Student: The target is the Peptidase C51 domain-containing protein from Rickettsia, perhaps only one domain of it: MTHCSCFAYAASAALGLPNKSLLPHPESDKEFIPTLSNKQAEWLETDGIKNGWNFVKAGNRDDNFIQAQKFANQRYFVVSVYKNANPKRAGHIAVVVPSSKDIEKIKNEGPDTAQAGNINFSCSSLKKGFRNKKDAFKNNEIKFY
The starting binder is a 68-residue minibinder: LMKVIRLAMRINREGIRRTTSPVERRLFRLMYDVLAEVARADSDAERDRIRRRNRDRVIDALAAVGRQ

Structure prediction before any mutation:
């Protein structure tokens, strides 16, 4: 089973991020657990910005969606993260990918993302990827880096 | 460095085996192949060249998964 945290880490390694910029990861692929994405989100908001990551903040939720898609279209490595307030429950991480969708679609469904999991979470939109966490999407709890 | 690359390779290999999506399988195979070439390289300069050469291919493959 491929967890979202595994996928985001592996993509960052393939794209050649410096070691200091790599997301938190265990030593074995069998040690990835559903809550690891919470640790990755926490790392991004604290140590990540010290290690080459930049928090995407452009204004309200819709502005953040637009800016995240813009950076991905410029071919930067951009991730979307959700940290669950309950540390025993899974967070989520996905890679924001280039897309030609217009601004109204970006506002309505978020930027396009690539993600992997134990089910078919190959989704075309942030909204679809968070359908099991609708409050996070609705309440602007998803951050971009 | 080499532990990071090998871990990423194992993750992509598992993705190849488990996915039912041809588009996802293509992405995992591409990332695995890039990482394998990086692992065989003899210098940091060669590793950087391999990654730069393949960066757009990996990004395009990621975008293809996102469009599904």
């Amino acid at each position: 089973m491929t967890h979202c945290s595994c996928f985001a880490y592996a993509a960052s390694a393939a794209l050649g991020l410096p070691n200091k910029s790599l997301l938190p990861h265990p030593e074995s692929d069998k040690e990835f657990i559903p809550t690891l994405s919470n640790k990755q989100a926490e790392w991004l908001e604290t140590d990540g910005i010290k290690n080459g990551w930049n928090f995407v903040k452009a204004g309200n939720r819709d502005d953040n969606f637009i800016q995240a898609q813009k950076f991905a279209n410029q071919r930067y490595f951009v991730v979307s993260v959700y940290k669950n307030a309950n540390p025993k429950r899974a967070g989520h991480i996905a890679v924001v990918v280039p897309s030609s969708k217009d601004i109204e679609k970006i506002k309505n469904e978020g930027p396009d993302t690539a993600q992997a999991g134990n089910i078919n979470f190959s989704c075309s939109s942030l909204k679809k990827g968070f359908r099991n966490k609708k409050d996070a999407f609705k309440n602007n709890e998803i951050k971009f880096y | 460095l080499m532990k990071v690359i090998r871990l990423a390779m194992r993750i992509n290999r598992e993705g190849i085996r488990r996915t039912t999506s041809p588009v996802e399988r293509r992405l995992f195979r591409l990332m695995y192949d890039v990482l394998a070439e990086v692992a065989r390289a003899d210098s940091d300069a060669e590793r950087d060249r391999i990654r730069r050469r393949n960066r757009d291919r990996v990004i395009d493959a990621l975008a293809a998964v996102g469009r599904q």
Where on the target does it sit?

Tutor: Mostly on the target's helix from Cys6 to Asn19, whose exposed face is rich in small residues: Ala10, Ala11, Ala13 and Ala14. Around it lie Tyr9, Phe7, Leu15 and His25, a loop with Arg75, and a patch with Val97 and Pro98. The binder is three helices. Helix 1 uses Leu7, Ala8 and Ile11 near Tyr9 and Ala10. Helix 2 sets Leu27 and Phe28 against Phe7, and Met31 and Leu35 against the alanines. Helix 3 runs past Leu15 to Val97 and Pro98, with Asp56 and Asp60 forming salt bridges to Arg75. The structures and the effects on binding are all computed, plausible perhaps, but not measured.

Student: Take Leu7Met + Leu62Met, one mutation in helix 1 and one in helix 3. What happens?

Tutor: This mutant is expected to leave affinity about unchanged, so the baseline stays. Leu7 touches the target's Tyr9, His25, Ser28, Asp29 and Phe32, while Met7 keeps only Tyr9. Met62 trades Val97 for Phe7 and Val95. Methionine is also hydrophobic and similar in size, which may be why little changes.

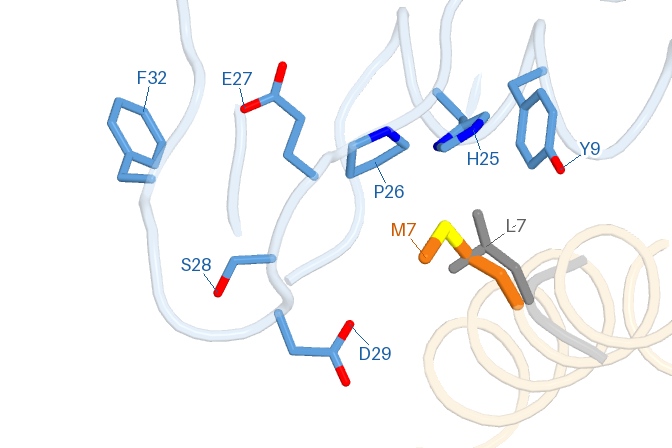
Binder mutation Leu7Met, with the old side chain gray, the new one orange, and the target's Tyr9, His25, Pro26, Glu27, Ser28, Asp29 and Phe32 blue. Only one of the repeated predictions is pictured each time, with dashes for its possible hydrogen bonds; the discussion ignores those that don't recur across predictions.

Student: And Gly66Ala, near the end of helix 3?

Tutor: No real change in affinity is expected, and the baseline holds. Gly66 only grazes the target's Val97 and Cys123; Ala66 rests against Ala114. The added methyl group is small, so its effect may be small too.

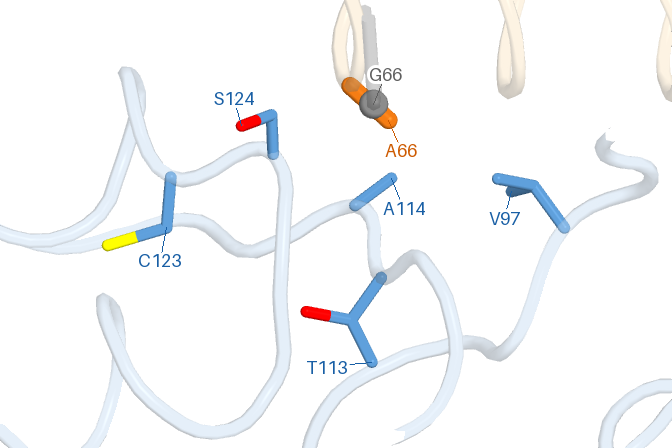
Binder mutation Gly66Ala beside the target's Val97, Thr113, Ala114, Cys123 and Ser124.

Student: What about Arg55Trp + Arg67Ser, both in helix 3?

Tutor: Again, affinity is expected to stay about the same, and the baseline is kept. Arg55 makes a side-chain hydrogen bond to the backbone of the target's Arg75. Trp55 keeps such a bond and adds contact with Leu15 and Phe77. Position 67 has no steady contact as arginine and only brushes Ser124 as serine. The contacts don't show why the extra surface brings no expected gain.

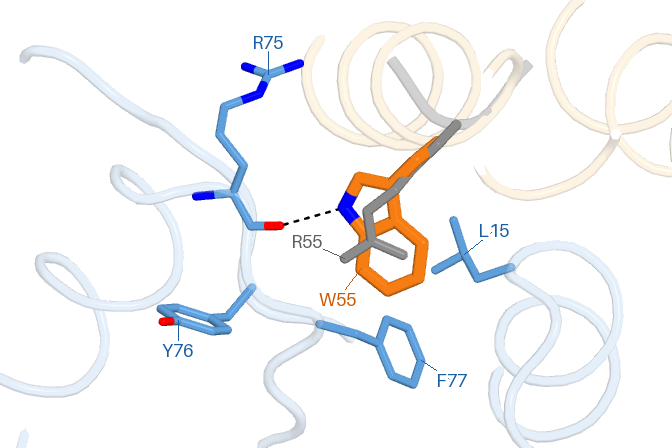
Binder mutation Arg55Trp beside the target's Leu15, Arg75, Tyr76 and Phe77.

Student: Now Lys3Arg + Val4Pro, at the start of helix 1.

Tutor: This mutant is expected to enhance affinity, and it becomes the baseline. Val4 hydrogen-bonds to the target's Tyr9 through its backbone and also rests on that residue. Pro4 keeps the backbone bond but leans on His25 instead. Residue 3 has no steady contact before or after, and its positive charge is retained. Elsewhere, the binder's Asp48 gains contact with Pro18. The two mutations come together, and the contacts don't settle which one accounts for the predicted gain.

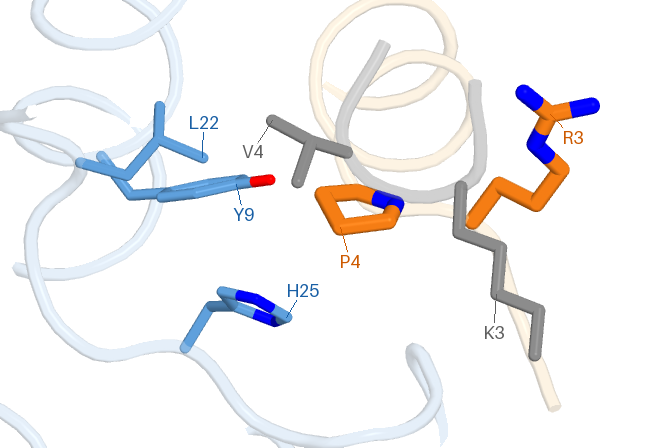
Binder mutations Val4Pro and Lys3Arg, with the target's Tyr9, Leu22 and His25.

Student: On that baseline, try Val58Ile + Gly66Ala. Both are in helix 3.

Tutor: The pair is expected to enhance affinity, so it is carried forward. Val58 touches the target's Leu15; Ile58 reaches Ala14 as well. Ala66 settles against Ala114, with a backbone-to-backbone hydrogen bond to Ser124. Nearby, Ile59 gains Pro98, Leu62 gains Phe7 and Ala63 gains Val97, while Ala8 loses Tyr9, Arg18 loses a bond to the backbone of Ile119 and Asp48 loses Pro18. Isoleucine's slightly larger hydrophobic side chain may fill the site better, but the credit can't be divided here.

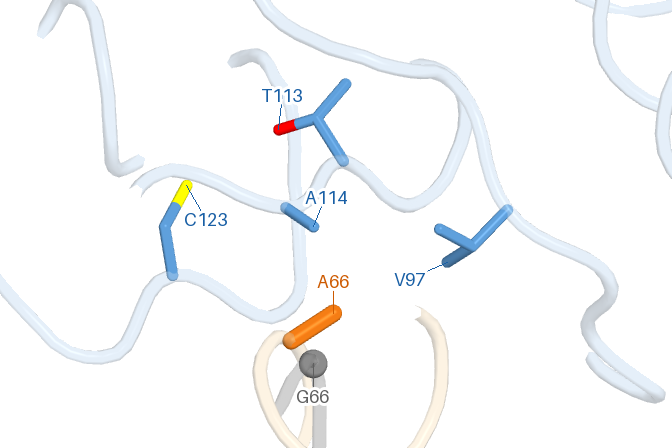
Binder mutation Gly66Ala, the old binder laid onto the new pose, with the target's Val97, Thr113, Ala114 and Cys123.

Student: Then Arg51His, on its own, also in helix 3?

Tutor: It is expected to enhance affinity and becomes the baseline. Arg51 bonds through its side chain to the backbone of the target's Ala13 and touches Leu15 and Gly16. His51 still touches Leu15 and Gly16 but bonds to the backbone of Ala14 instead. A shorter polar side chain may suit this close approach to small residues better than a long arginine.

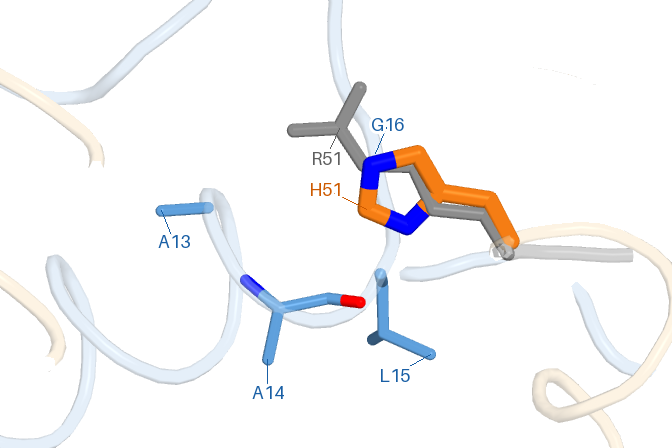
Binder mutation Arg51His beside the target's Ala13, Ala14, Leu15 and Gly16.

Student: What does Leu7Arg + Ser21Asn do? Position 21 is in a loop.

Tutor: It is expected to leave affinity roughly where it was, so the baseline is unchanged. Leu7 touches the target's Tyr9 and His25. Arg7 keeps both, adds Pro26 and Glu27, and makes side-chain hydrogen bonds to Tyr9 and to the backbone of Pro26. Residue 21 has no steady contact either way. Perhaps the new polar contacts merely offset the cost of giving up a hydrophobic side chain.

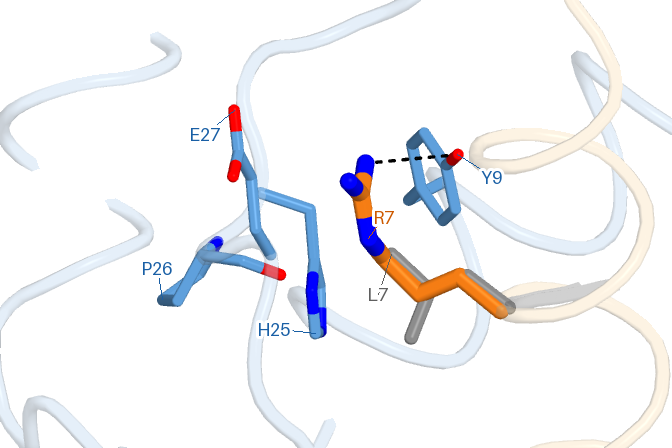
Binder mutation Leu7Arg beside the target's Tyr9, His25, Pro26 and Glu27.

Student: Glu24Trp puts a large aromatic residue in helix 2. Does that matter?

Tutor: Not by the prediction: affinity is expected to hold steady, and so does the baseline. Glu24 just grazes the target's Ser122, whereas Trp24 touches Phe7, Gln115, Ala116 and Ser122. That is far more contact with no expected benefit, and the contacts themselves don't say why.

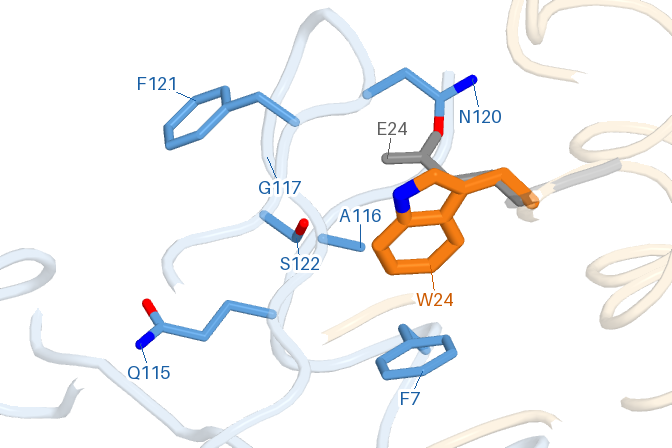
Binder mutation Glu24Trp beside the target's Phe7, Gln115, Ala116, Gly117, Asn120, Phe121 and Ser122.

Student: Suppose Leu7Arg is combined with Ala66Gly.

Tutor: Affinity is expected to be much the same, and the baseline remains. Arg7 makes the same new contacts as before, with Tyr9, His25, Pro26 and Glu27 on the target. Gly66 gives up the firm contact with Ala114 for faint ones around it, and the binder's Ala63 loses Val97. Position 7 again seems to accept either a hydrophobic or a charged side chain.

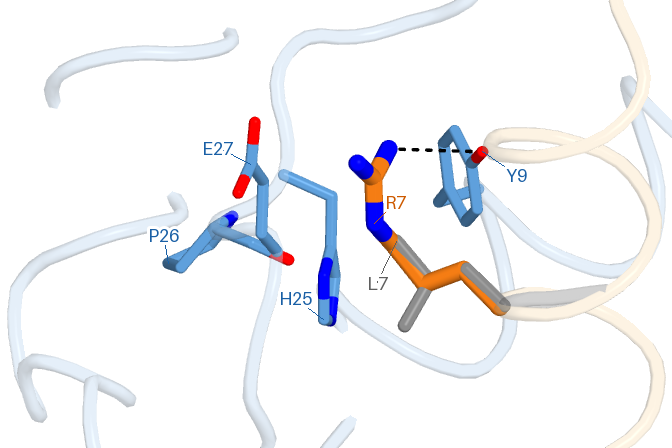
Binder mutation Leu7Arg, in the mutant that also carries Ala66Gly, beside the target's Tyr9, His25, Pro26 and Glu27.

Student: Next, Leu35Tyr + Ile58Val, in helices 2 and 3.

Tutor: This mutant is expected to reduce affinity sharply, so the baseline stays. Leu35 rests on the target's Ala13 and Ala14. Tyr35 still does, and even adds a side-chain hydrogen bond to the backbone of Ala10. Val58 loses Ala14 but keeps Leu15. In helix 1, Ala8 and Ile11 both lose Ala10, Ile11 also loses His25, and Leu7 picks up Ser28, Asp29 and Phe32. The bulkier Tyr35 may force that shift, though this pair can't separate it from Ile58Val.

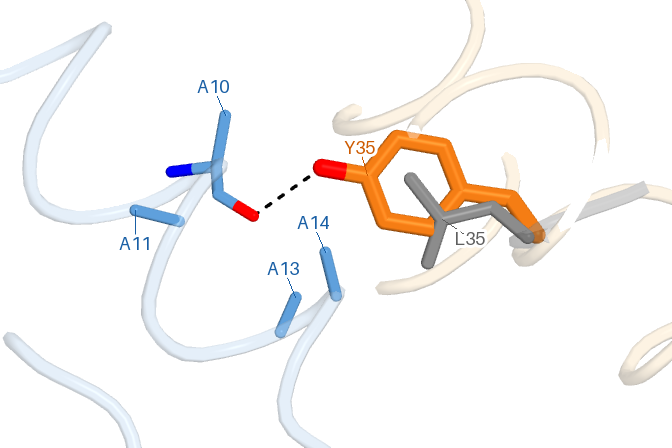
Binder mutation Leu35Tyr beside the target's Ala10, Ala11, Ala13 and Ala14.

Student: And Leu35Phe alone?

Tutor: It too is expected to reduce affinity sharply, and the baseline is kept. Phe35 touches the same Ala13 and Ala14 as Leu35. The losses lie elsewhere: Ala8 from the target's Ala10, Ile11 from His25 and Phe28 from Phe7, against one gain, His51 on Ala14. With no other mutation present, the predicted penalty belongs to position 35, where an aromatic ring may simply be too large.

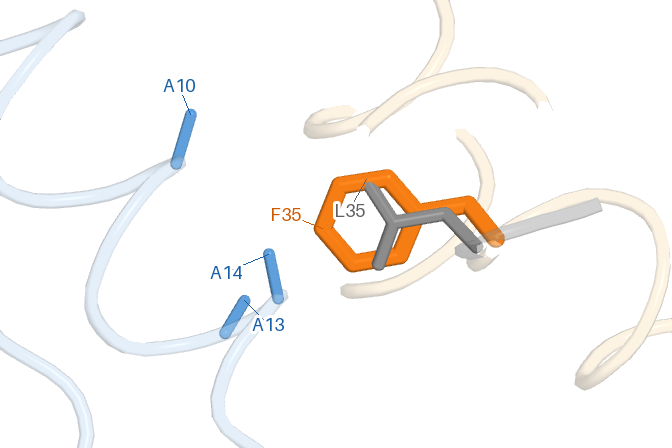
Binder mutation Leu35Phe beside the target's Ala10, Ala13 and Ala14.

Student: How about Glu14Gln + Ile59Trp, in helices 1 and 3?

Tutor: There is no expected change in affinity to speak of, and the baseline stands. Ile59 touches the target's Arg75 and Pro98; Trp59 spreads over those plus Leu15, Tyr76, Phe77 and Val95. Yet Arg55 loses its bond to the backbone of Arg75, and Asp56 loses its own backbone bond to Arg75. Gains and losses may cancel. Glu14 has no steady contact, and Gln14 only skims Met1 and Thr2.

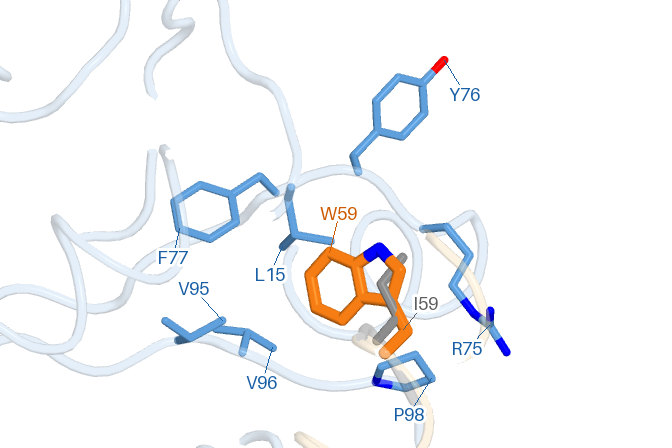
Binder mutation Ile59Trp beside the target's Leu15, Arg75, Tyr76, Phe77, Val95, Val96 and Pro98.

Student: What if Ala66Gly is made by itself?

Tutor: Affinity is expected to stay about level, leaving the baseline as it is. Gly66 swaps the contact with the target's Ala114 for faint touches on Val97, Thr113, Ala114 and Ser124. The lost methyl group is small, so a small effect is reasonable.

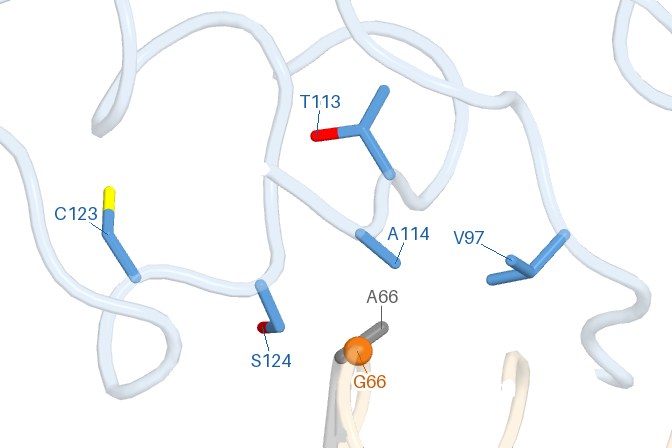
Binder mutation Ala66Gly beside the target's Val97, Thr113, Ala114, Cys123 and Ser124.

Student: Consider Pro4His + Arg55Tyr.

Tutor: The expected affinity is about equal to the baseline's, which is retained. Pro4 bonds to the target's Tyr9 through its backbone and touches Leu22. His4 still touches Leu22 but bonds to Tyr9 through its side chain. Tyr55 keeps a side-chain bond to the backbone of Arg75, adds one to that of Phe77, and touches Leu15. The binder's His51 and Ile59 also gain Ala14 and Leu15 respectively. Why these additions bring no expected gain isn't clear from the contacts.

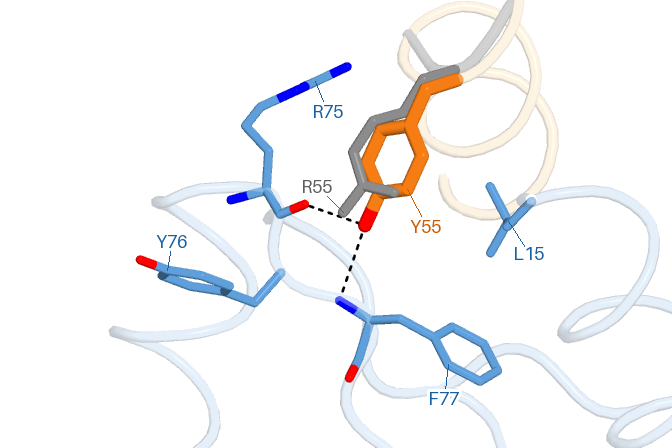
Binder mutation Arg55Tyr beside the target's Leu15, Arg75, Tyr76 and Phe77.

Student: Glu14Pro places a proline well inside helix 1. What follows?

Tutor: It is expected to reduce affinity, so the baseline doesn't move. Residue 14 has no steady contact before or after, but its neighbors shift. Pro4 loses its backbone bond to the target's Tyr9 and rests on that residue instead, Leu7 trades Tyr9 for Asp29, and Ala8 trades Ala10 for Cys6. Proline disrupts the middle of a helix, which may disturb how helix 1 lies on the target.

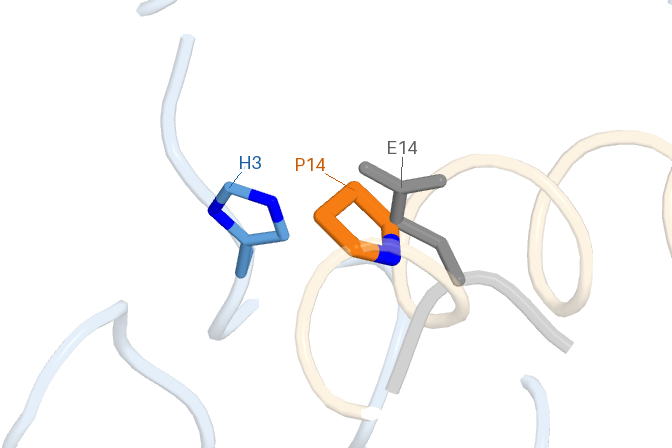
Binder mutation Glu14Pro, the old binder laid onto the new pose, with the target's His3.

Student: And Phe28Leu + Ala66Ile, in helices 2 and 3?

Tutor: This mutant is expected to reduce affinity sharply, and the baseline survives. Phe28 rests on the target's Phe7; Leu28 touches Phe121 instead. Ile66 leaves Ala114 for Val97, Asp112, Cys123 and Ser124. Elsewhere, Ile11 loses His25 and Ala63 loses Val97, while Leu7 gains Ser28 and Asp29 and Leu27 gains Phe121. Losing the aromatic pairing with Phe7 may hurt, but so may the bulk at position 66; the two aren't separated.

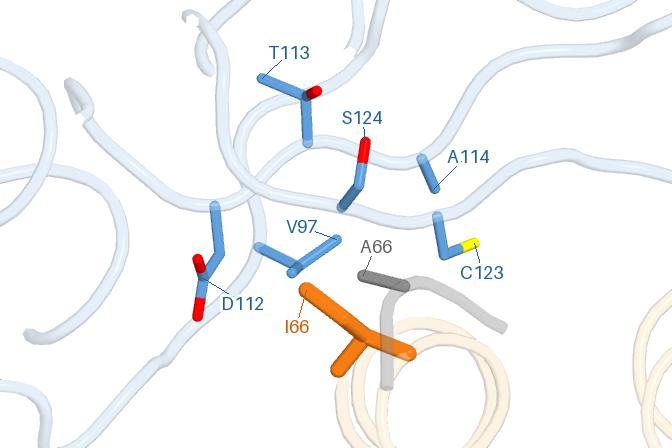
Binder mutation Ala66Ile beside the target's Val97, Asp112, Thr113, Ala114, Cys123 and Ser124.

Student: So which design is best overall?

Tutor: The baseline set by Arg51His, which also carries Lys3Arg, Val4Pro, Val58Ile and Gly66Ala. It is expected to enhance affinity greatly over the starting design: LMRPIRLAMRINREGIRRTTSPVERRLFRLMYDVLAEVARADSDAERDRIHRRNRDRIIDALAAVARQ

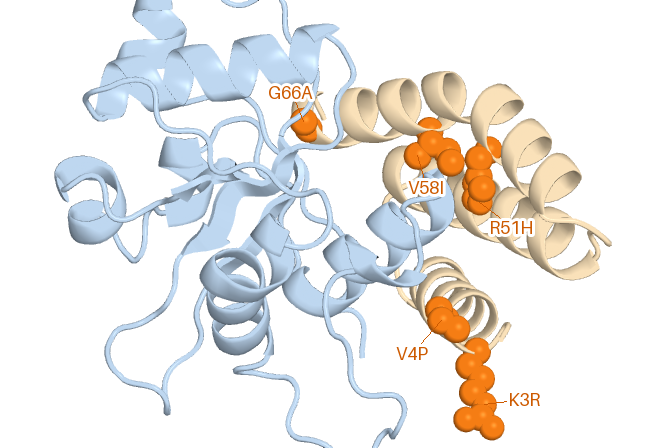
The whole final complex, target pale blue and binder pale orange, with the side chains that differ from the start as orange spheres.

Student: What does this target want from a binder, then?

Tutor: The predictions favor a close hydrophobic fit on the alanine-rich helix. Leucine at position 35 is the clearest need, since both aromatic replacements there are expected to cost a lot. Next to it, histidine at 51 is favored over arginine, for a compact polar side chain near Ala14 and Gly16. Isoleucine at 58 looks useful against Ala14 and Leu15, but it is never tested alone. Position 66 is predicted to take glycine or alanine about equally well; isoleucine there is suspect, as is losing Phe28 opposite Phe7, though those two are only tried together. Proline at 4 arrives in a favorable pair, yet histidine there, alongside Arg55Tyr, is expected to cost nothing.

Positions 7, 55 and 59 look tolerant, and larger side chains at 24, 55 or 59 add contacts without expected gain. Asp56 and Asp60 suit the positive Arg75 by charge, though neither is ever varied. What to avoid is aromatic bulk over Ala13 and Ala14, proline in the middle of helix 1, and the assumption that more contact means higher predicted affinity.